The binder covers a patch of the bacterial motility quorum-sensing regulator MqsR where a short loop runs into a helix, bordered by strand residues and an arginine from another loop. The surface mixes exposed hydrophobic groups with charged side chains.

The target sequence is: MEKRRAHYDLRAIQAQMSTVAGLRMTVTARHDALRAGVSLQAAVSIIQTLDQTCFYKSMTTHRSHDVWQDVYHGSWRGRMLYIKFQQDATGYFTISFKDI

The starting binder, a nanobody of 126 residues, is: EVQLVESGGGLVQPGGSLRLSCAASGRTSDIAYEAWFRQAPGQEREFVAGINVLDGSTLYADSVRGRFTNSRDNSKNTLYLQMNSLRAEDTAVYYCAAAEAVPLREAGLPSRYDYWGQGTLVTVSS

In silico complex, binder last:
């Protein structure tokens, strides 16, 4: 399923993700960020610059129909980035961070 | 759906070696992290070793570092655990596990893994 409204509060995400540890990047997100030339500290900075105009969509997965994932399009050094967040019992985590 | 099948378990003397295999099949293209866990009777599943499918980097529990080697053959979609210098405390059922989305610092938590094999028994006994 998809929707055009953010499921999670971006400010809450940004509050948690103010440090590299708070990113809780998946192995895929970390790999893709570094491949795009984005250091983990730069990823923190990029996430801090996101606002609601960067929001793209929210979507669920086939494995979990009740778990929403919020997608943002970030801008960094003239490049567009696909950045995706999800929540679990302990907080938010970054499941995508890649070039578009 | 992903299916994982372990093999290579058996009985070995202390100081011996075994190599475990985990063949993955099904929709494996979304798997980003694979790991070995083990469970001794009356114990919880314990992380042994993990591997990042994307870059091949490995992580080991302190109890096996230097003795076990985790590796992957991408062409066969198969995960291996080479176990050397085996000890009695290594006796357990060994499971392979796979995850699509696991934060790296949480790779030791069984609850983060989406798919599990049925396990292969390793017994280290004189």
């Amino acid at each position: 399923m998809e929707k055009r409204r953010a499921h999670y509060d971006l400010r809450a995400i940004q509050a948690q993700m103010s440090t590299v540890a708070g990113l809780r990047m998946t192995v895929t997100a970390r790999h893709d960020a570094l491949r795009a030339g984005v250091s983990l500290q730069a990823a923190v900075s990029i996430i801090q610059t996101l606002d609601q105009t960067c929001f793209y969509k929210s979507m669920t997965t086939h494995r979990s129909h009740d778990v929403w994932q919020d997608v943002y399009h970030g801008s960094w050094r003239g490049r567009m980035l696909y950045i995706k967040f999800q929540q679990d019992a302990t907080g938010y985590f970054t499941i995508s961070f890649k070039d578009i | 759906e992903v299916q994982l099948v372990e093999s290579g378990g058996g009985l070995v003397q202390p100081g011996g070696s075994l190599r475990l295999s985990c063949a993955a099949s099904g929709r494996t293209s979304d798997i980003a992290y694979e790991a070995w866990f083990r469970q001794a009777p009356g114990q919880e599943r314990e992380f042994v070793a993990g591997i990042n499918v994307l870059d091949g980097s490995t992580l080991y529990a302190d109890s096996v570092r230097g003795r076990f080697t985790n590796s992957r053959d991408n062409s066969k979609n198969t995960l291996y655990l080479q176990m050397n210098s085996l000890r009695a405390e290594d006796t357990a059922v060994y499971y392979c596990a796979a995850a699509e989305a696991v934060p790296l610092r949480e790779a030791g938590l069984p609850s983060r893994y989406d798919y599990w094999g049925q396990g292969t028994l390793v017994t280290v006994s004189s």

Numbering is sequential along each chain and follows no antibody scheme. All structures and outcomes here are computational predictions, plausible estimates rather than measured results.

At the outset, the nanobody's CDR1 and CDR2 loops rest against target V27, T28 and H31. Its CDR3 makes a backbone hydrogen bond to target V27 and salt bridges to target R24, R63 and D88. Mutations are always in the binder, and each mutant is compared with the reference, the best design up to that point.

By the model's reckoning, the CDR3 mutant E106Y is a weaker binder than the reference. The glutamate forms a salt bridge with target R24, although it also lies near the like charge of target D88. Tyrosine removes both the attraction and the repulsion, and the complex can no longer be placed reliably, which suggests that the attraction matters more.

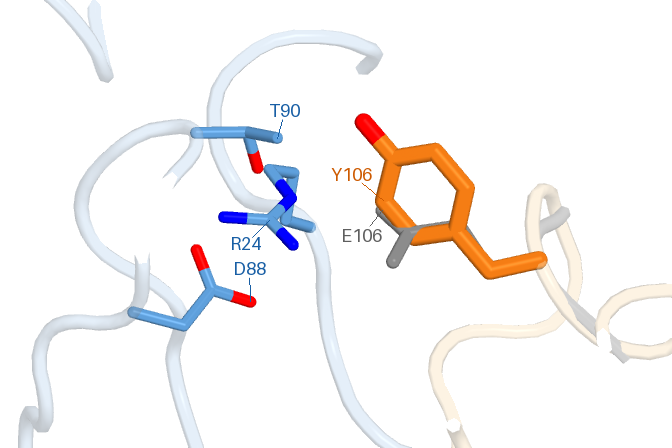
E106Y laid onto the earlier pose near target R24, D88 and T90, with the old side chain gray, the new one orange and target residues blue. Here and below, any dashes link polar atoms that lie close in one sampled model; the discussion ignores those that don't recur across predictions.

Under R112Y, also in CDR3, interaction with the target is predicted to be disfavoured. The arginine has the opposite arrangement, pairing with target D88 while sitting near target R24. With tyrosine the binding mode becomes uncertain, so the lost charge cannot be separated from a poor fit of the ring.

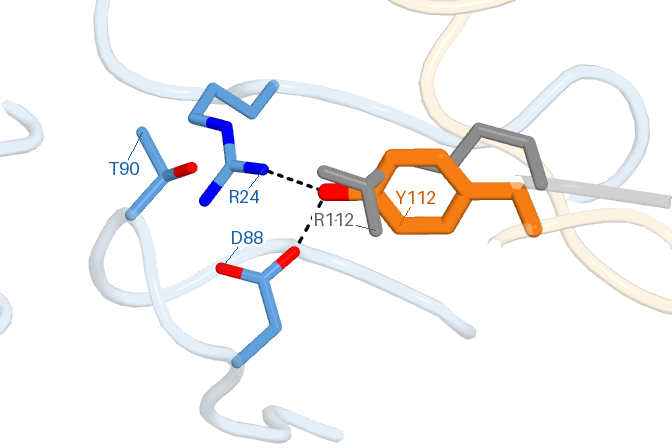
R112Y with target R24, D88 and T90.

Against the reference, A101N is expected to be by far the stronger binder, and it becomes the new reference. Both alanine and asparagine only graze target T26 and I95, and binder P103 loses its contact with target F93. These contacts do not explain the gain, although asparagine might help to set the shape of CDR3.

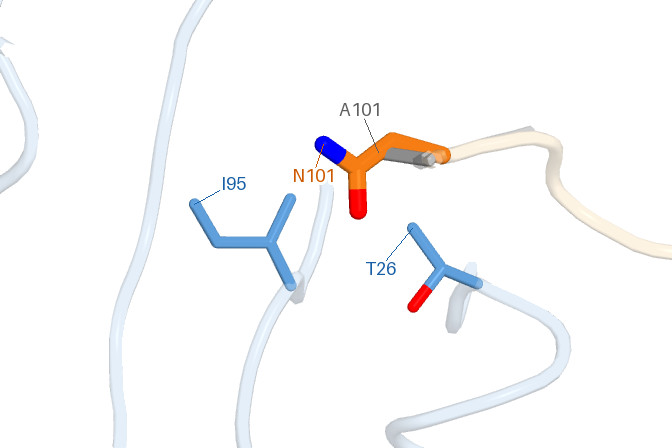
A101N with target T26 and I95.

Introduced into the reference, R27Q leaves predicted binding about the same and is not retained. Neither arginine nor glutamine at this CDR1 position makes lasting contact with the target, so the charge here appears to matter little.

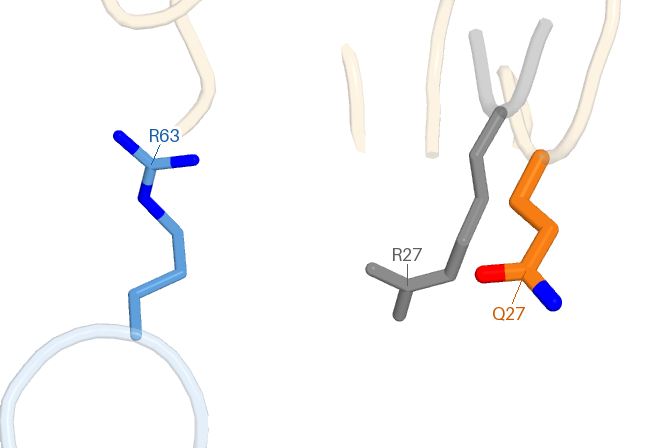
R27Q with target R63.

The model rates R105V a weaker binder than the reference. The CDR3 arginine brushes target A21, whereas valine has no stable contact, and binder P103 returns to target F93. So light a contact hardly accounts for the decline; a β-branched residue may instead suit the loop poorly.

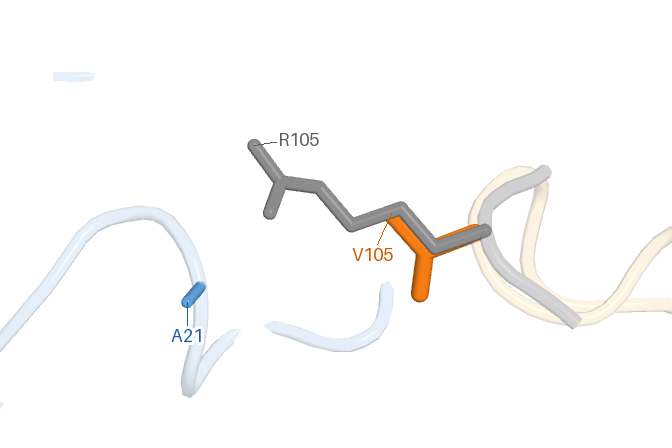
R105V with target A21.

When E106Y is made again, now alongside N101, interaction with the target is predicted to be strongly disfavoured. The glutamate's salt bridge to target R24 is given up, and once more no dependable pose emerges. The improved background apparently cannot compensate for the missing acid.

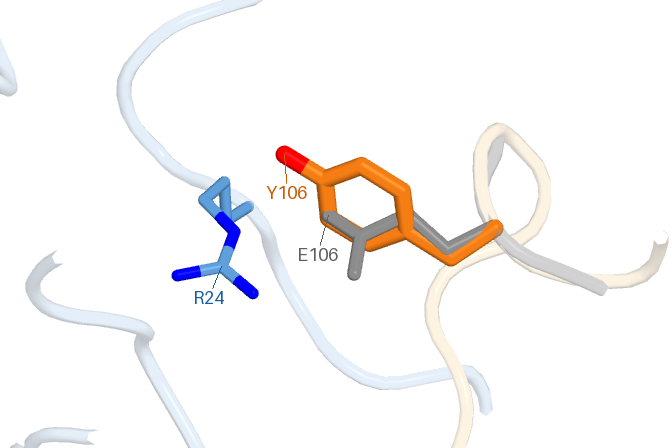
E106Y laid onto the earlier pose beside target R24.

Compared with the reference, the CDR1 mutant A32Q is expected to be the weaker binder. Alanine lies against target V27, while glutamine rests on target T28 and hydrogen-bonds to it. Binder P103 gains contact with target F93 and binder L104 a backbone hydrogen bond to target M25, but binder L54 leaves target H31. The longer side chain may disturb the fit along the helix by more than its new bond repays.

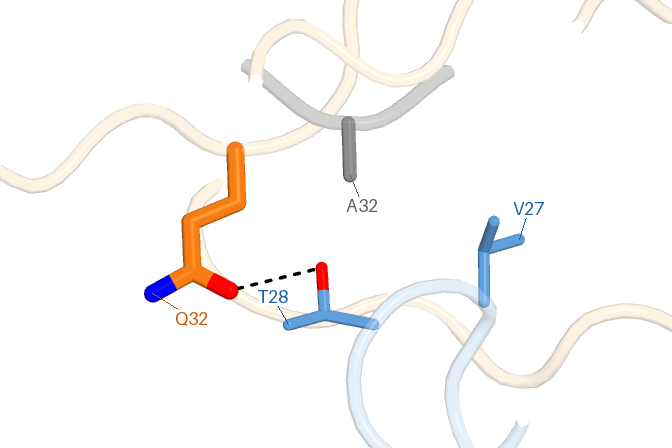
A32Q with target V27 and T28.

Swapped into the reference, Y115F makes no appreciable difference to modelled binding and is set aside. The tyrosine, at the end of CDR3, hydrogen-bonds to target R63; phenylalanine lies against the same arginine, and binder R105 settles onto target A21. The hydroxyl thus seems dispensable when the ring remains.

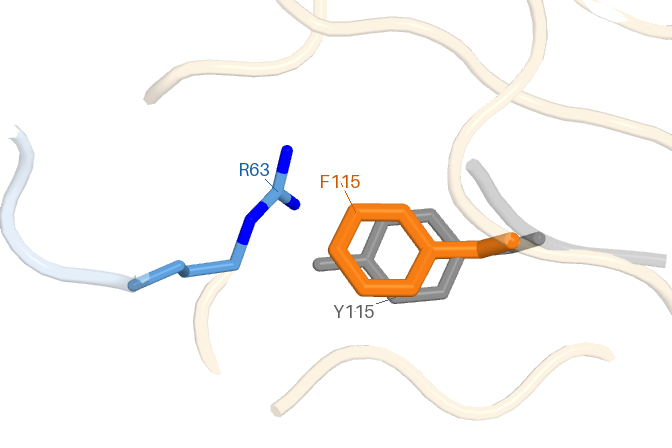
Y115F with target R63.

By the model's estimate, N52F is a far weaker binder than the reference. The CDR2 asparagine makes only glancing contact with target V27. A phenyl ring might seem a good partner for valine, but the mutant has no well-defined pose, possibly because there is too little room beside the helix.

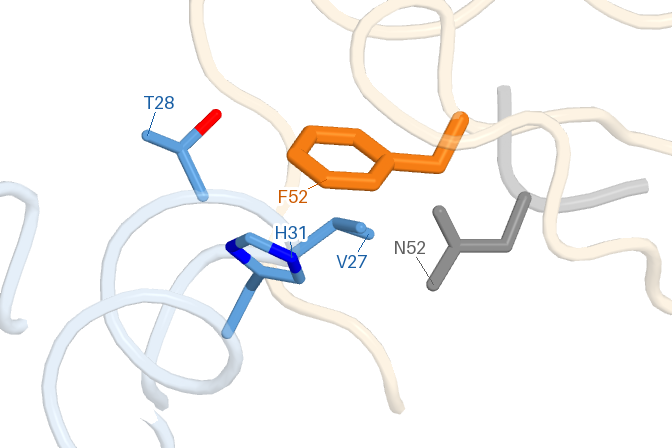
N52F with target V27, T28 and H31.

With N52Y/V102F, the predicted interaction is strongly disfavoured. Aromatic rings replace both the asparagine near target V27 and the CDR3 valine whose backbone bonds to that residue, and the model cannot settle on a complex. The result agrees with crowding at position 52, but the two mutations cannot be judged separately.

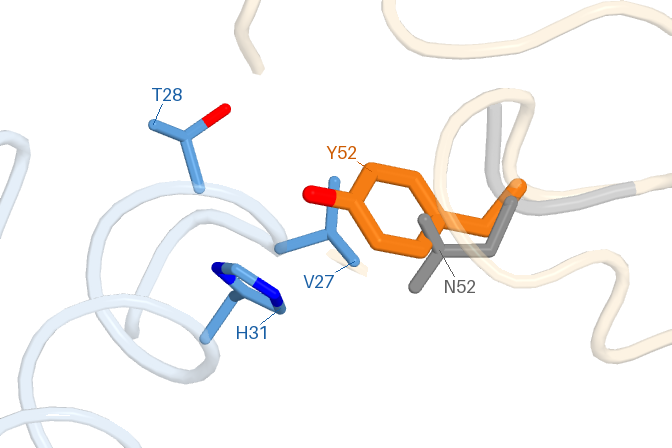
N52Y with target V27, T28 and H31.

Relative to the reference, Y33M/L54I is predicted to be the weaker binder. In CDR1, the tyrosine sits against target V27, which methionine scarcely reaches; in CDR2, isoleucine keeps the leucine's contacts with target V27, T28 and H31. Binder P103 gains target F93, and binder L104 gains target R30 and a backbone bond to target M25. Poorer cover of the valine is a plausible cause, although neither mutation is tested alone.

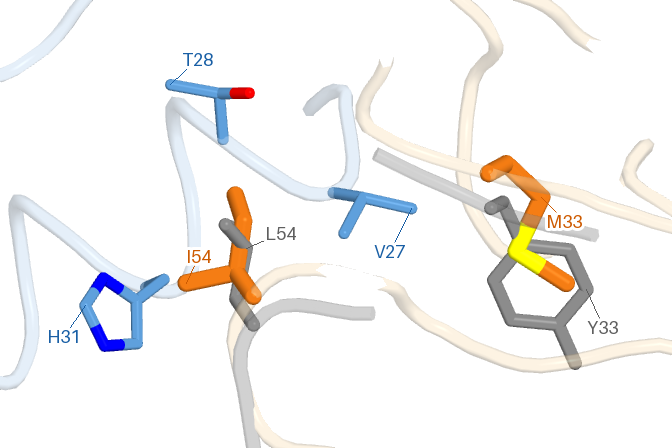
Y33M/L54I with target V27, T28 and H31.

Made in the reference, V102L/R112H boosts predicted binding, and both mutations are carried forward. Leucine keeps the backbone hydrogen bond to target V27 and adds side-chain contact with it. Histidine only skims target R24 and D88, giving up the arginine's repulsion and salt bridge together. Binder P103 shifts from target R24 to F93, and binder L104 bonds to the backbone of target M25.

Better hydrophobic cover, reduced repulsion or both could be responsible. In either case the bridge to target D88 is not essential here, so its loss is unlikely to be the whole explanation for R112Y.

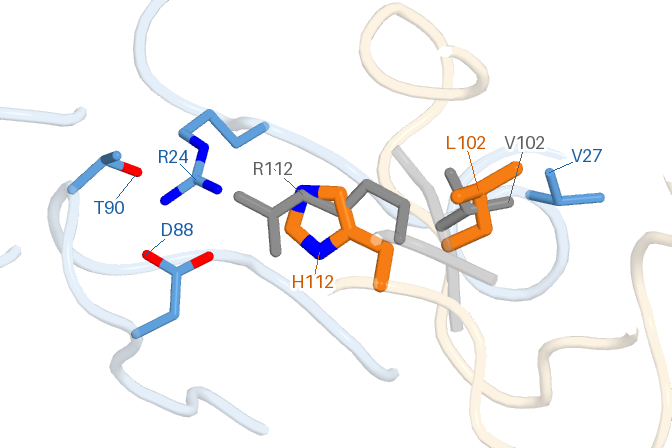
V102L/R112H with target R24, V27, D88 and T90.

The model judges E106M a far weaker binder than the reference. Methionine is flexible and similar to glutamate in length, but it cannot form the salt bridge to target R24, and the pose again becomes unreliable. Together with the tyrosine mutants, this points to a need for the negative charge itself.

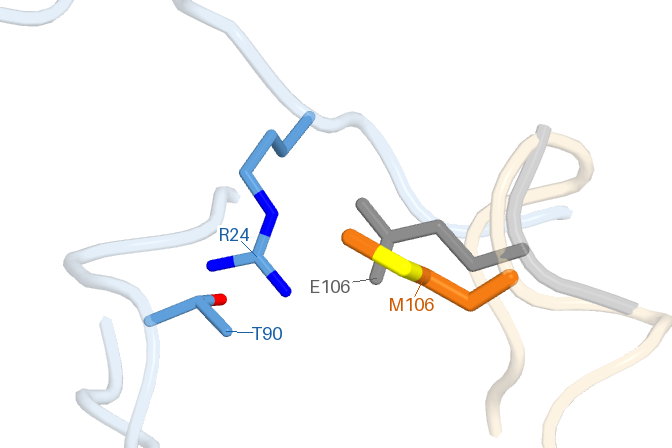
E106M laid onto the earlier pose near target R24 and T90.

Under L104H, the computed interaction is essentially unaffected, and the reference stands. Histidine preserves the leucine's backbone bond to target M25 and its contact with target R30, but not its contact with target V27. Binder A32, L54 and L102 also draw away from that valine. The contacts alone do not show why these losses cost so little.

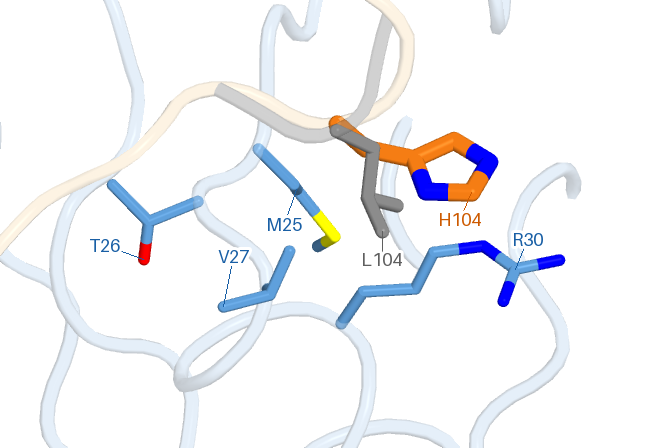
L104H with target M25, T26, V27 and R30.

Against the reference, L102F/E106D is expected to be much the weaker binder. The mutant enlarges the leucine that lies on target V27 and shortens the acid that pairs with target R24, and no trustworthy pose results. Either could contribute, though both mutants carrying F102 lose a defined binding mode, hinting that the ring is too large.

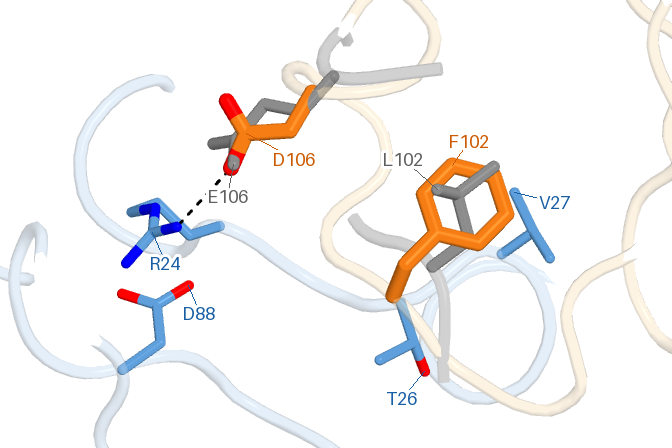
L102F/E106D with target R24, T26, V27 and D88.

Placed in the reference, L104F strengthens modelled binding and is adopted. Phenylalanine keeps the backbone bond to target M25 and the contacts with target V27 and R30, and it also lies against M25. Binder E106 is no longer close to the like charge of target D88. A broad nonpolar ring probably covers this site more fully than leucine or the smaller, more polar histidine.

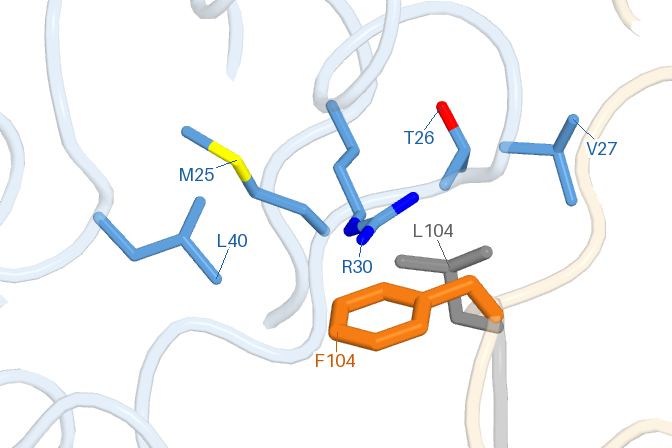
L104F with target M25, T26, V27, R30 and L40.

By the model's reckoning, E106D alone is a weaker binder than the reference. Aspartate retains the salt bridge to target R24, and unlike the uncharged replacements it leaves the complex well defined. Charge therefore seems to secure the pose, while the extra methylene of glutamate may allow a less strained approach to the arginine.

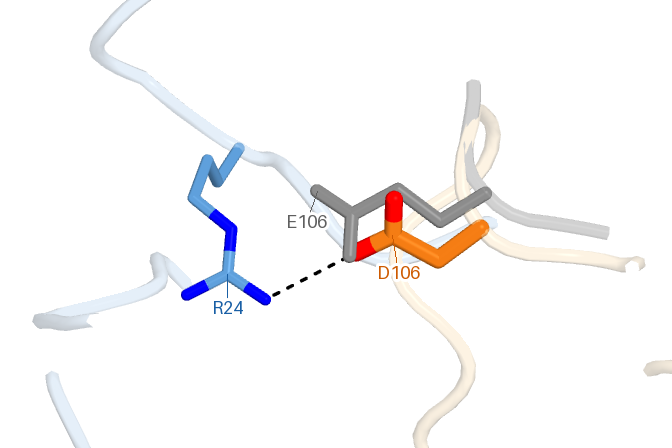
E106D with target R24.

With P103T/E106D, interaction with the target is predicted to be disfavoured. The CDR3 proline rests on target R24, whereas threonine meets target M25, T26 and F93, and the aspartate still pairs with R24. Binder L54 and F104 lose contact with target V27, and binder D114 fits less closely against target R63. Since E106D is already unfavourable alone, the threonine's effect is unclear, but its new contacts do not rescue the mutant.

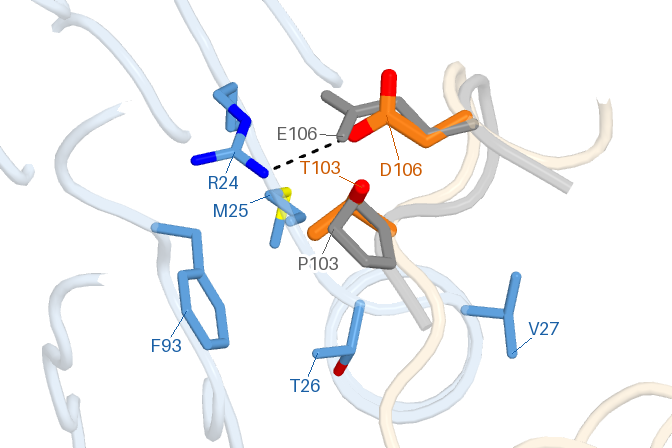
P103T/E106D with target R24, M25, T26, V27 and F93.

Compared with the reference, L54F/R105A is expected to be an equally good binder, and it is not taken up. Phenylalanine covers target V27, T28 and H31 as leucine does, while alanine gives up the arginine's faint contacts with target V20 and A21. Binder E100 loses its salt bridge to target R63, and binder E106 again lies near target D88. Both mutations appear tolerated, although opposing effects could cancel.

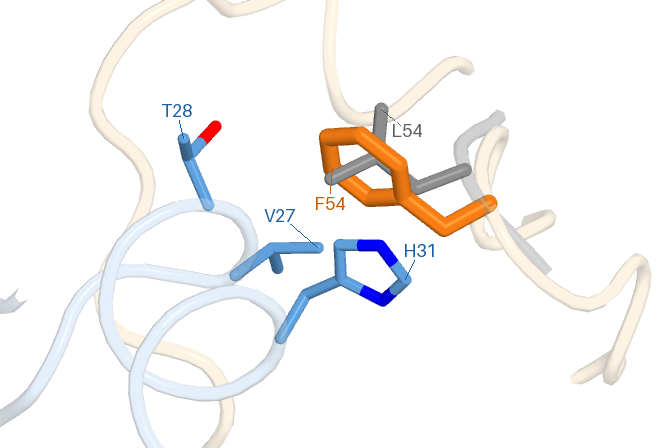
L54F with target V27, T28 and H31.

The best design overall carries A101N/V102L/L104F/R112H. It is predicted to bind far better than the starting nanobody, with a confidently modelled interface.

Its sequence is: EVQLVESGGGLVQPGGSLRLSCAASGRTSDIAYEAWFRQAPGQEREFVAGINVLDGSTLYADSVRGRFTNSRDNSKNTLYLQMNSLRAEDTAVYYCAAAENLPFREAGLPSHYDYWGQGTLVTVSS

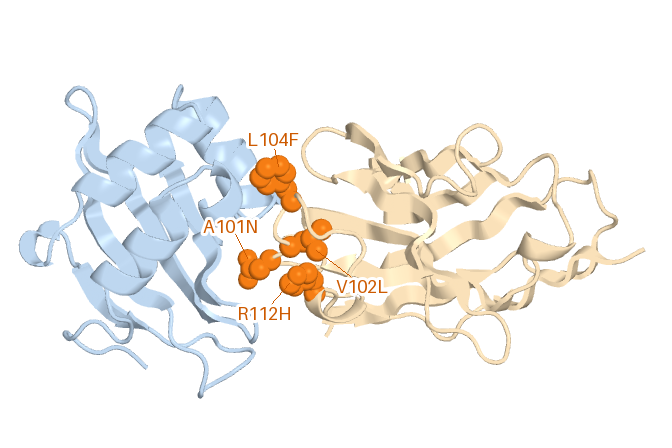
The final complex, with the target pale blue, the binder pale orange and the side chains that differ from the start as orange spheres.

The predictions favour a binder that surrounds target V27 with nonpolar side chains and hydrogen-bonds to the backbone of target M25 and V27. In this nanobody, that means leucine at 102, phenylalanine at 104, and a hydrophobic residue at 54 spanning target V27, T28 and H31. Asparagine at 101 gives the largest predicted gain, for reasons the contacts do not reveal.

Around this centre, the favoured design meets the target's arginines with acids. Glutamate at 106, paired with target R24, is preferred to every replacement tried, and binder P103 rests on the same arginine. Binder E100 and D114 pair with target R63, though neither is mutated directly. Histidine at 112, introduced together with L102, serves without a salt bridge to target D88.

The model argues against removing or shortening the acid at 106, against an aromatic ring at 52 and, less certainly, at 102, and against glutamine at 32, valine at 105 or tyrosine at 112. Added contacts do not by themselves predict stronger binding: the side chains this surface favours appear to be those that fit around target V27 while preserving the salt bridge to target R24.